The target, a bacterial Nudix hydrolase domain-containing protein, has the sequence: MTPRVSCVFVCHDGGGEILLAKRSVRARDEPGTWDTGAGALEFGETFEQAVTREVGEEYGTAAHAIELLGVRNVLRPGSHWVALVFSVRVERAAVVNGEPHKFDELGWFRLDALPHPLHSQLPASLALLSRPAQG

The starting binder is an antibody Fv, numbered sequentially along each chain: VH: DVQLVESGGGLVQPGGSRKLSCAASGFDLSGYDMHWVRQAPEKGLEWVAYIIMFTDEKYYADTVKGRFTISRDNPKNTLFLQMTSLRSEDTAMYYCARATIKNFELGFIMDVWGAGTTVTVSS VL: DIQLTQSPASLAVSLGQRVTISCRASESLSRRGNNFLQWYQQKPGQPPKLLIYAASNLESGVPARFSGSGSGTDFSLNIHPVEEDDIAMYFCQQNLKLPLTFGGGTKLEIK

Structure prediction before any mutation:
């Protein structure tokens, strides 16, 4: 087993709200929880290519202002992911649920009014929004 | 009805210790970045430390690193600053402040401040 | 560390006049078209109060006679017309890099 690389994207509307998706009740892991979108980095992709592709697949829209917020080393029973976490601006009116078998619902939320329950990894991903730019 | 109230200031000898508290009401402090900022008498403002929303990751100004510890008790909605090895240069009004997002491209902005509590370090 | 230099250090003006306070940064506070600079007001005996965020955005509840402008390393706070309630210290503050830093302040008095 080798670690895999995930691109996690915190999509926002250019204002103060983020886009979250409610994981399907049929999800293998943490069903019915709210999380960001994410997808595996494929061989030969740049990070921007991977984020652009996954935002298009999951939300049906273009990705803008892609910025790496940080890297998380995520160890769980039976899995090891290196999660690259990005902020991404999307056009709110253009967002659709591109994967309705994976997501039961999409929603826009302020950080001080998040839905419940949250995916166990979401708080750590959102905390990366608080780090000032380094350099 | 958002409010921050600091307490725990007072007179302390050099080398001494003091723990400041900041009680939050009208919001849940666990979902915000929380800061300490100080102001020496008739001087400017100096950022001291902050603790990141949702997690307990912490950052300190070099002038206090190793001597001060920021922490919070989320069930009690209270922020703390544990100060040790106090020096005369630490004499100041200490403010807690809440930081929020106006727009994700603008970073976090301190929008609500408490009234402050004074720490005086004097022999 | 990013240094912020305010001028003037103090001033006294008549009611109804225009005031301009300058803030200069030791390096650019602009990134991808956004300005990482705030203005705070601190009235005597009170904590700082947010007036302007991101150089030019007026915080909710702040009177329209306050405005901010600038980009890069040069920023200004403008007050017009000046009212007696504006007697205060004014500070600029940057949030681009740690440590967060403030200008030295400008004291406004009424003649």
């Amino acid at each position: 087993m080798t670690p895999r690389v995930s691109c996690v994207f915190v999509c926002h509307d250019g204002g103060g709200e983020i886009l979250l998706a409610k994981r399907s009740v049929r999800a293998r892991d943490e069903p019915g929880t709210w999380d960001t979108g994410a997808g595996a980095l494929e061989f030969g992709e740049t990070f921007e290519q991977a984020v652009t592709r996954e935002v298009g697949e999951e939300y049906g829209t273009a990705a803008h202002a892609i910025e790496l917020l940080g890297v998380r080393n995520v160890l769980r029973p039976g899995s090891h992911w290196v999660a690259l976490v990005f902020s991404v601006r999307v056009e709110r009116a253009a967002v659709v649920n591109g994967e309705p078998h994976k997501f039961d619902e999409l929603g826009w939320f302020r950080l001080d009014a998040l839905p419940h329950p949250l995916h166990s990894q979401l708080p750590a991903s959102l905390a990366l929004l608080s780090r000032p730019a380094q350099g | 009805d958002v409010q921050l109230v600091e307490s725990g200031g007072g007179l302390v000898q050099p080398g001494g210790s003091r723990k400041l508290s900041c009680a939050a009401s009208g919001f849940d402090l666990s979902g915000y970045d929380m800061h300490w900022v100080r102001q020496a008498p008739e001087k400017g403002l100096e950022w001291v430390a902050y603790i990141i929303m949702f997690t307990d990751e912490k950052y300190y100004a070099d002038t206090v690193k190793g001597r001060f510890t920021i922490s919070r008790d989320n069930p009690k909605n209270t922020l703390f600053l544990q100060m040790t090895s106090l020096r005369s240069e630490d004499t100041a009004m200490y403010y807690c402040a809440r930081a929020t997002i106006k727009n994700f491209e603008l970073g976090f902005i301190m929008d609500v401040w408490g009234a402050g509590t004074t720490v005086t370090v004097s022999s | 560390d990013i240094q912020l230099t305010q001028s003037p250090a103090s001033l006294a003006v008549s009611l109804g006049q225009r005031v301009t306070i300058s803030c200069r940064a030791s390096e650019s506070l602009s990134r991808r078209g956004n300005n990482f600079l705030q203005w705070y007001q601190q009235k005597p005996g009170q904590p700082p109060k947010l007036l302007i965020y991101a150089a030019s955005n007026l915080e909710s509840g702040v009177p329209a006679r306050f405005s901010g402008s600038g980009s890069g390393t040069d920023f200004s706070l403008n007050i017009h017309p000046v009212e007696e309630d504006d007697i205060a210290m004014y500070f600029c503050q940057q949030n681009l890099k740690l440590p967060l830093t403030f200008g030295g302040g400008t004291k406004l008095e009424i003649k």

On the target, the site comprises a helical stretch from P123 to S130, the tail that follows it, strand residues H12, I18, E67 and R89, and loops around G15 and D112. The heavy chain covers most of this surface, while the light chain reaches E67 and the tail. All structures and effects described here are computed predictions, not measurements.

The first trial makes heavy-chain M53L in CDR-H2, and predicted affinity goes up. Methionine packs against target L111 and L129, whereas leucine only grazes L111, L126, A127 and S130. These lighter contacts do not explain the gain, although a less flexible side chain may cost less to hold in place. The substitution is kept.

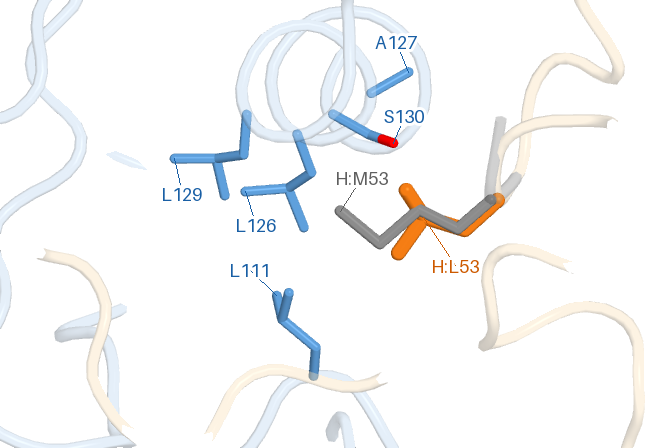
Heavy-chain M53L near target L111, L126, A127, L129 and S130, with the old side chain gray, the new one orange and the target blue. Only one of the repeated predictions is pictured each time, with dashes for its possible hydrogen bonds; the description keeps to bonds found in a majority of the models.

Heavy-chain F108L, in CDR-H3, renders the binder much less sticky toward the target in the model. Phenylalanine lies against target L129 and S130, but leucine reaches only S130. The broad ring probably fills space that a smaller side chain cannot, and it stays.

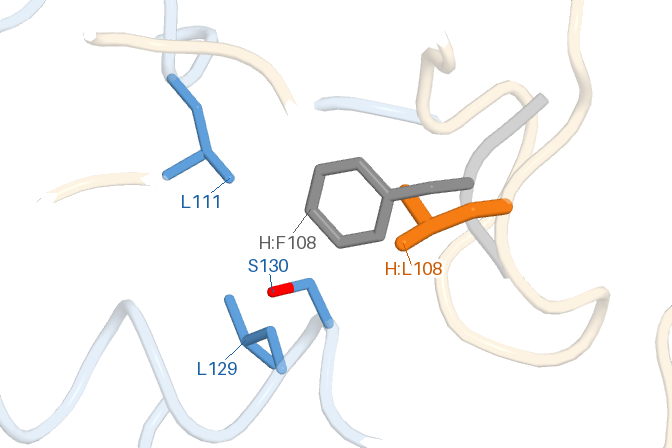
Heavy-chain F108L with target L111, L129 and S130.

Between heavy-chain F54A+K102Y+F108M and the best design so far, the latter is by far the better predicted binder. The variant has no reliable modelled pose. It removes the ring of F54 from target L114, P123 and L126 and that of F108 from L129 and S130, while replacing a lysine that merely brushes G15 and G16. Losing two aromatic groups is a plausible cause, but the three effects cannot be separated.

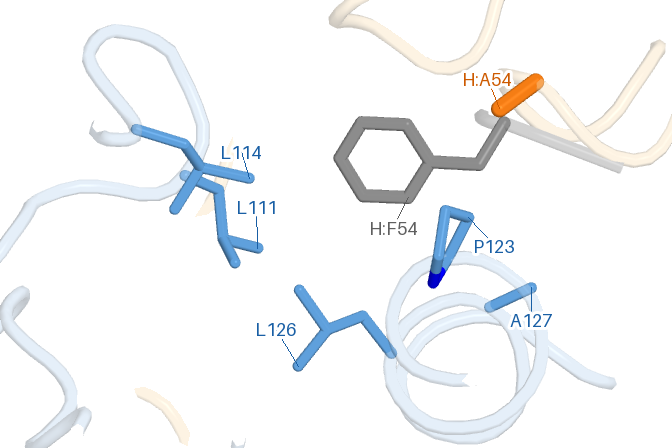
Heavy-chain F54A, overlaid on the earlier pose, with target L111, L114, P123, L126 and A127.

In CDR-H1, heavy-chain Y32K reduces predicted binding. Tyrosine packs on target D112 and hydrogen-bonds to it; lysine keeps the packing and forms a salt bridge instead. Pairing charges is not automatically an improvement, perhaps because both must shed water and the flexible lysine must become ordered. Tyrosine is retained.

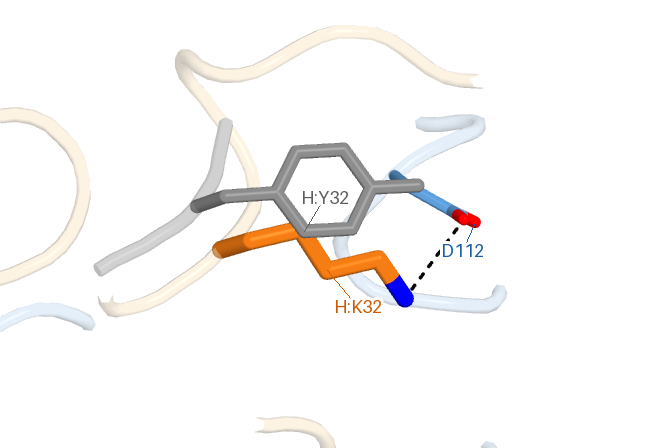
Heavy-chain Y32K beside target D112.

The heavy-chain F54N+T55R+E57M variant may well bind less tightly than the best design so far, according to the prediction. Asparagine makes only glancing contact with target L114 and P123, where phenylalanine packs firmly. Arginine adds target A124 to threonine's contact with A127, but methionine gives up the salt bridge to R131. Heavy-chain D33 and Y50 also abandon their hydrogen bonds to target S130 and turn toward R131. Any of these changes could contribute, and the set is discarded.

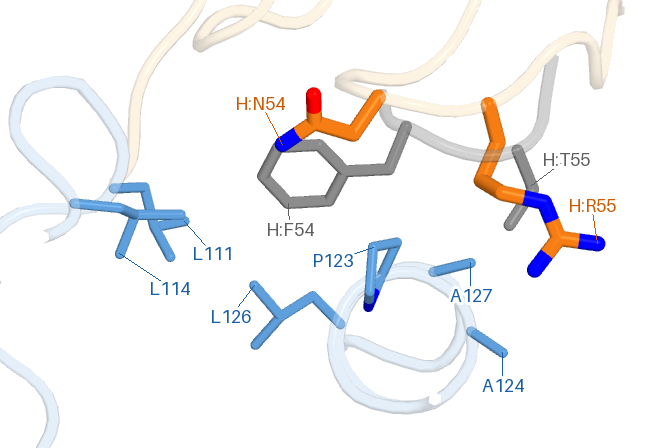
Heavy-chain F54N+T55R with target L111, L114, P123, A124, L126 and A127.

The binder carrying heavy-chain F108I underperforms the best design so far in predicted binding. Like leucine, isoleucine keeps target S130 and loses L129, though the penalty is less severe. Two aliphatic replacements now suggest that hydrophobicity alone is insufficient here and that the ring's size or shape matters.

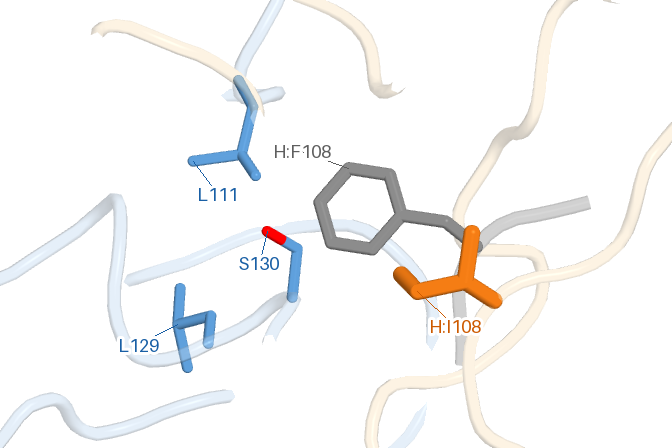
Heavy-chain F108I with target L111, L129 and S130.

With heavy-chain D33I+Y50A and light-chain R32L together, predicted affinity falls sharply, and the model cannot place the binder with confidence. The original heavy-chain residues hydrogen-bond to the side chain and backbone of target S130, and the arginine pairs with target E67. None of the replacement side chains can make such bonds, but this trial does not show which loss matters.

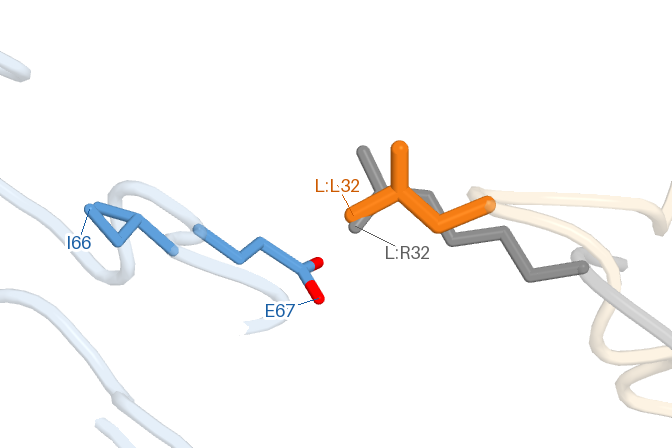
Light-chain R32L with target I66 and E67.

Heavy-chain D33N, in CDR-H1, makes the binder stickier in the model. Both aspartate and asparagine hydrogen-bond to target S130, so the contacts alone do not account for the difference. A neutral amide may be cheaper to bury against a serine than a charged carboxylate. N33 joins L53 in the best design so far.

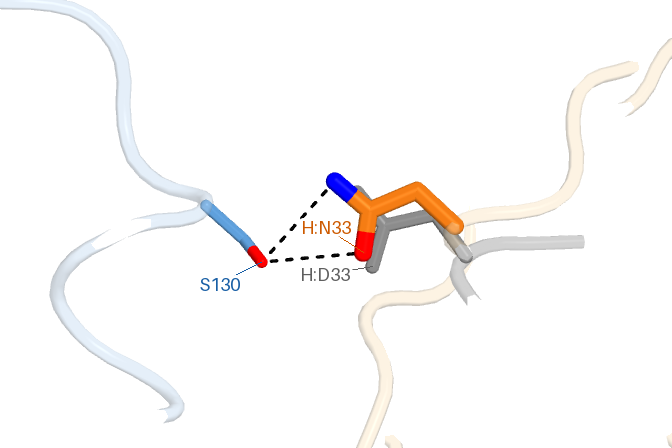
Heavy-chain D33N beside target S130.

Of the heavy-chain G31A+I52E variant and the best design so far, the variant is the better predicted binder. Alanine packs on target D112, which glycine scarcely reaches. In CDR-H2, glutamate keeps isoleucine's contact with target A127, gives up packing on S130, and takes over the salt bridge to R131 from heavy-chain E57. Heavy-chain N33 also replaces Y50 in bonding to the backbone of target S130. Either the added methyl group or the relocated charge pair could be responsible, and both substitutions are carried forward.

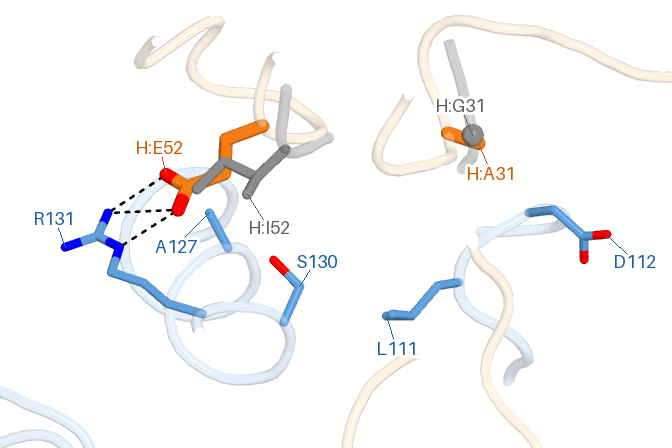
Heavy-chain G31A+I52E with target L111, D112, A127, S130 and R131.

Heavy-chain D28T+A31T+I109F boosts predicted binding further. Threonine 31 packs on target D112 just as alanine does, and positions 28 and 109 have no steady contact with the target before or after. Nearby, heavy-chain E52 gains packing on target R131 and L53 on S130, while a few contacts with the tail come and go. An indirect effect on loop shape is possible, but no single substitution can be credited. All three are kept.

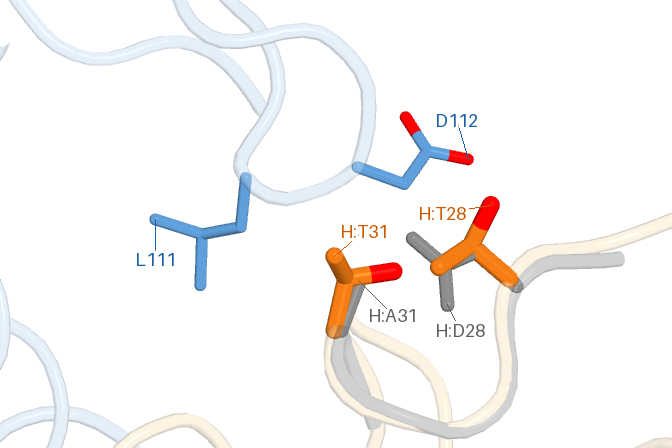
Heavy-chain D28T+A31T with target L111 and D112.

Heavy-chain F104L, in CDR-H3, is expected to bind less tightly than the best design so far. Phenylalanine nestles among target H12, G16, E17, I18, L111 and L129. Leucine preserves the backbone hydrogen bond to G15 but no longer packs on G16, E17 or L111. It appears too small for this pocket, so phenylalanine remains.

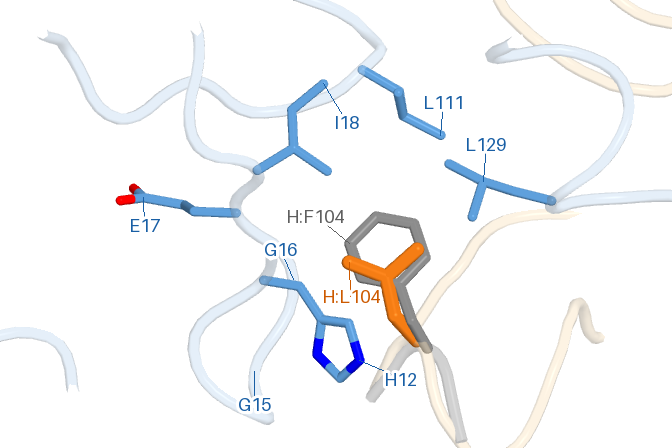
Heavy-chain F104L among target H12, G15, G16, E17, I18, L111 and L129.

The heavy-chain T31R+E52Y variant falls far short of the best design so far in predicted binding, and no dependable pose emerges. A long cation replaces the threonine against target D112, and a bulky neutral ring replaces the glutamate paired with target R131. Crowding or the loss of that pairing could be at fault; neither substitution is adopted.

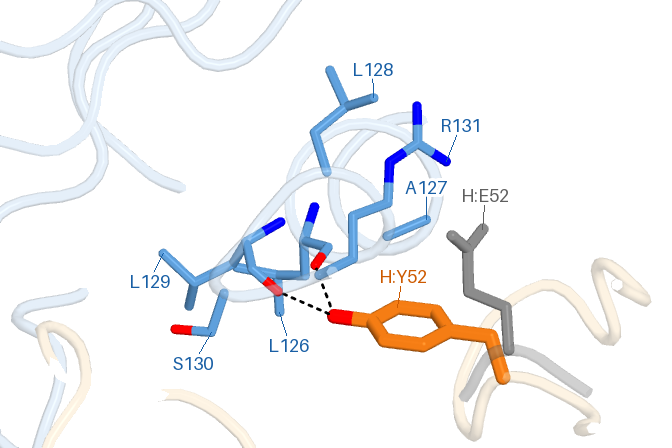
Heavy-chain E52Y beside the target stretch from L126 to R131.

Predicted affinity for heavy-chain T31K+Y50G drops steeply. Lysine still packs on target D112 and adds a hydrogen bond to its backbone, but glycine loses tyrosine's light contact with S130, R131 and P132. Heavy-chain L53 also comes away from the target helix. The tyrosine may support the surrounding loops more than its contacts imply, although the lysine cannot be excluded as a cause.

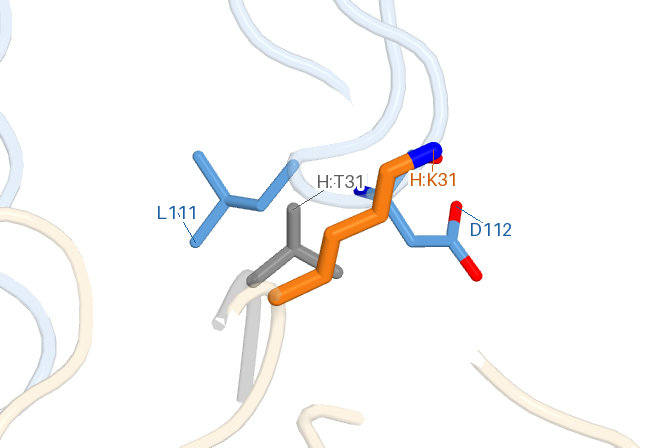
Heavy-chain T31K with target L111 and D112.

Light-chain R32L on its own, in CDR-L1, leaves the modelled binder about as sticky as before. Leucine still packs on target E67, but loses arginine's salt bridge to it and a hydrogen bond to the backbone of I66. These bonds seem dispensable, perhaps because light-chain R31 also serves E67. The earlier loss with this substitution therefore more likely arose from heavy-chain D33I+Y50A. With nothing gained, arginine stays.

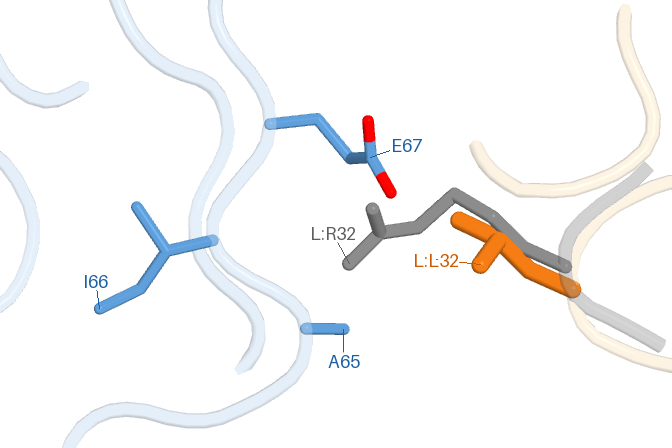
Light-chain R32L with target A65, I66 and E67.

Comparing heavy-chain L53K with the best design so far, the prediction favors the existing design. Lysine trades leucine's packing on target A127 and S130 for a hydrogen bond to the backbone of L111. The binder shifts, and heavy-chain T31 and Y32 lose hold of target D112. A charged group seems poorly suited to this largely nonpolar patch.

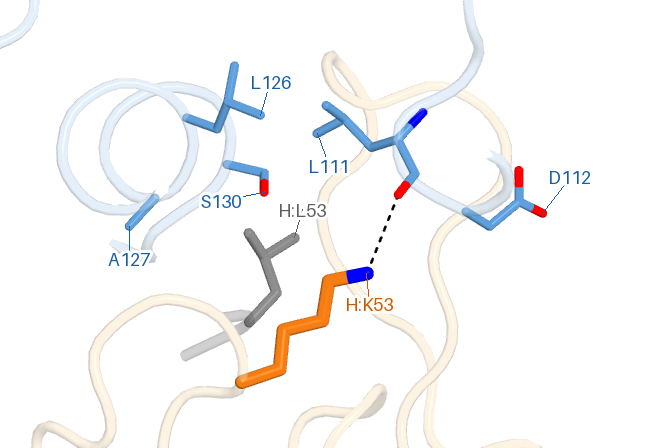
Heavy-chain L53K with target L111, D112, L126, A127 and S130.

Light-chain L96R, in CDR-L3, does not appreciably alter predicted binding. Leucine packs on target Q134 and makes backbone-to-backbone hydrogen bonds with A133 and Q134; arginine instead bonds to the backbone of A133 and G135. The target's tail is probably flexible enough to accept either arrangement, and the substitution is not kept.

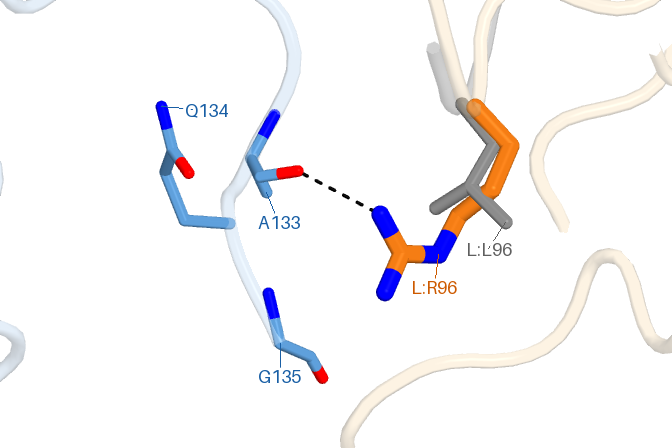
Light-chain L96R with target A133, Q134 and G135.

Heavy-chain E105L, in CDR-H3, is expected to bind far less tightly than the best design so far. Leucine keeps the packing on target H12 and adds G14, but cannot form glutamate's salt bridge with R89. The contacts of heavy-chain T31 and Y32 with target D112 also vanish, suggesting that this charge pair helps position the whole binder. Glutamate is retained.

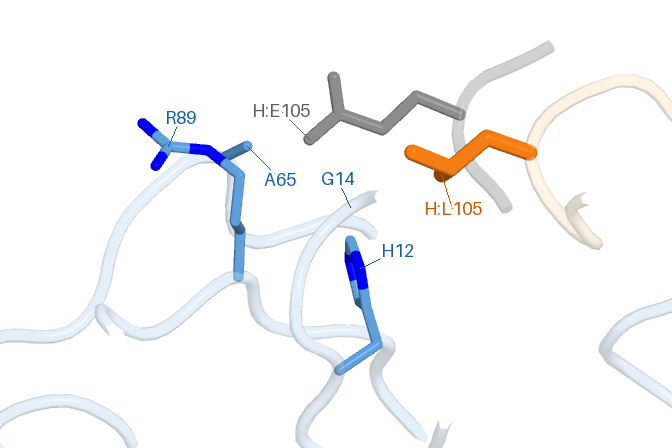
Heavy-chain E105L with target H12, G14, A65 and R89.

The best design overall carries heavy-chain D28T+G31T+D33N+I52E+M53L+I109F and an unchanged light chain. It has a confidently modelled interface and is predicted to bind far better than the starting design.

Its sequence is: VH: DVQLVESGGGLVQPGGSRKLSCAASGFTLSTYNMHWVRQAPEKGLEWVAYIELFTDEKYYADTVKGRFTISRDNPKNTLFLQMTSLRSEDTAMYYCARATIKNFELGFFMDVWGAGTTVTVSS VL: DIQLTQSPASLAVSLGQRVTISCRASESLSRRGNNFLQWYQQKPGQPPKLLIYAASNLESGVPARFSGSGSGTDFSLNIHPVEEDDIAMYFCQQNLKLPLTFGGGTKLEIK

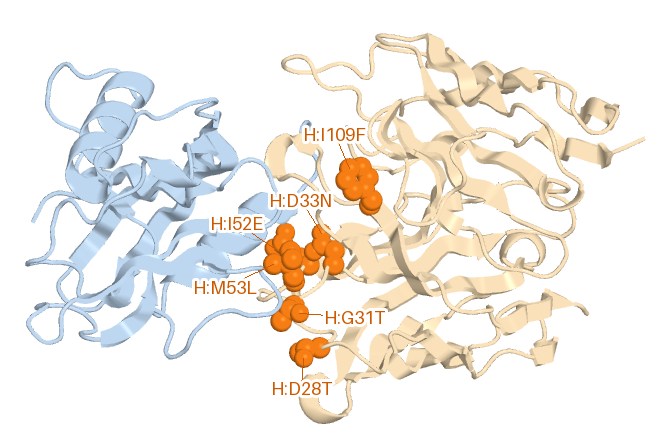
The final complex, with the target pale blue, the binder pale orange and side chains that differ from the start as orange spheres.

For this target, the predictions favor a heavy chain that combines aromatic packing with a few well-placed polar groups. CDR-H3 needs F104 in the pocket lined by target H12, I18, L111 and L129, F108 against the helix at S130, and the acidic E105 opposite R89. Elsewhere in the heavy chain, tyrosine at 32 suits target D112, a neutral amide at 33 suits S130, and leucine at 53 suits the helix surface. Evidence from combined substitutions, which is less certain, supports heavy-chain F54 against target L114, P123 and L126, E52 opposite R131, a small residue at 31, and keeping Y50. The predictions argue against shrinking the heavy-chain aromatic residues, removing the charge at 105, or placing lysine at 32 or 53, while light-chain positions 32 and 96 each tolerate an exchange between arginine and leucine.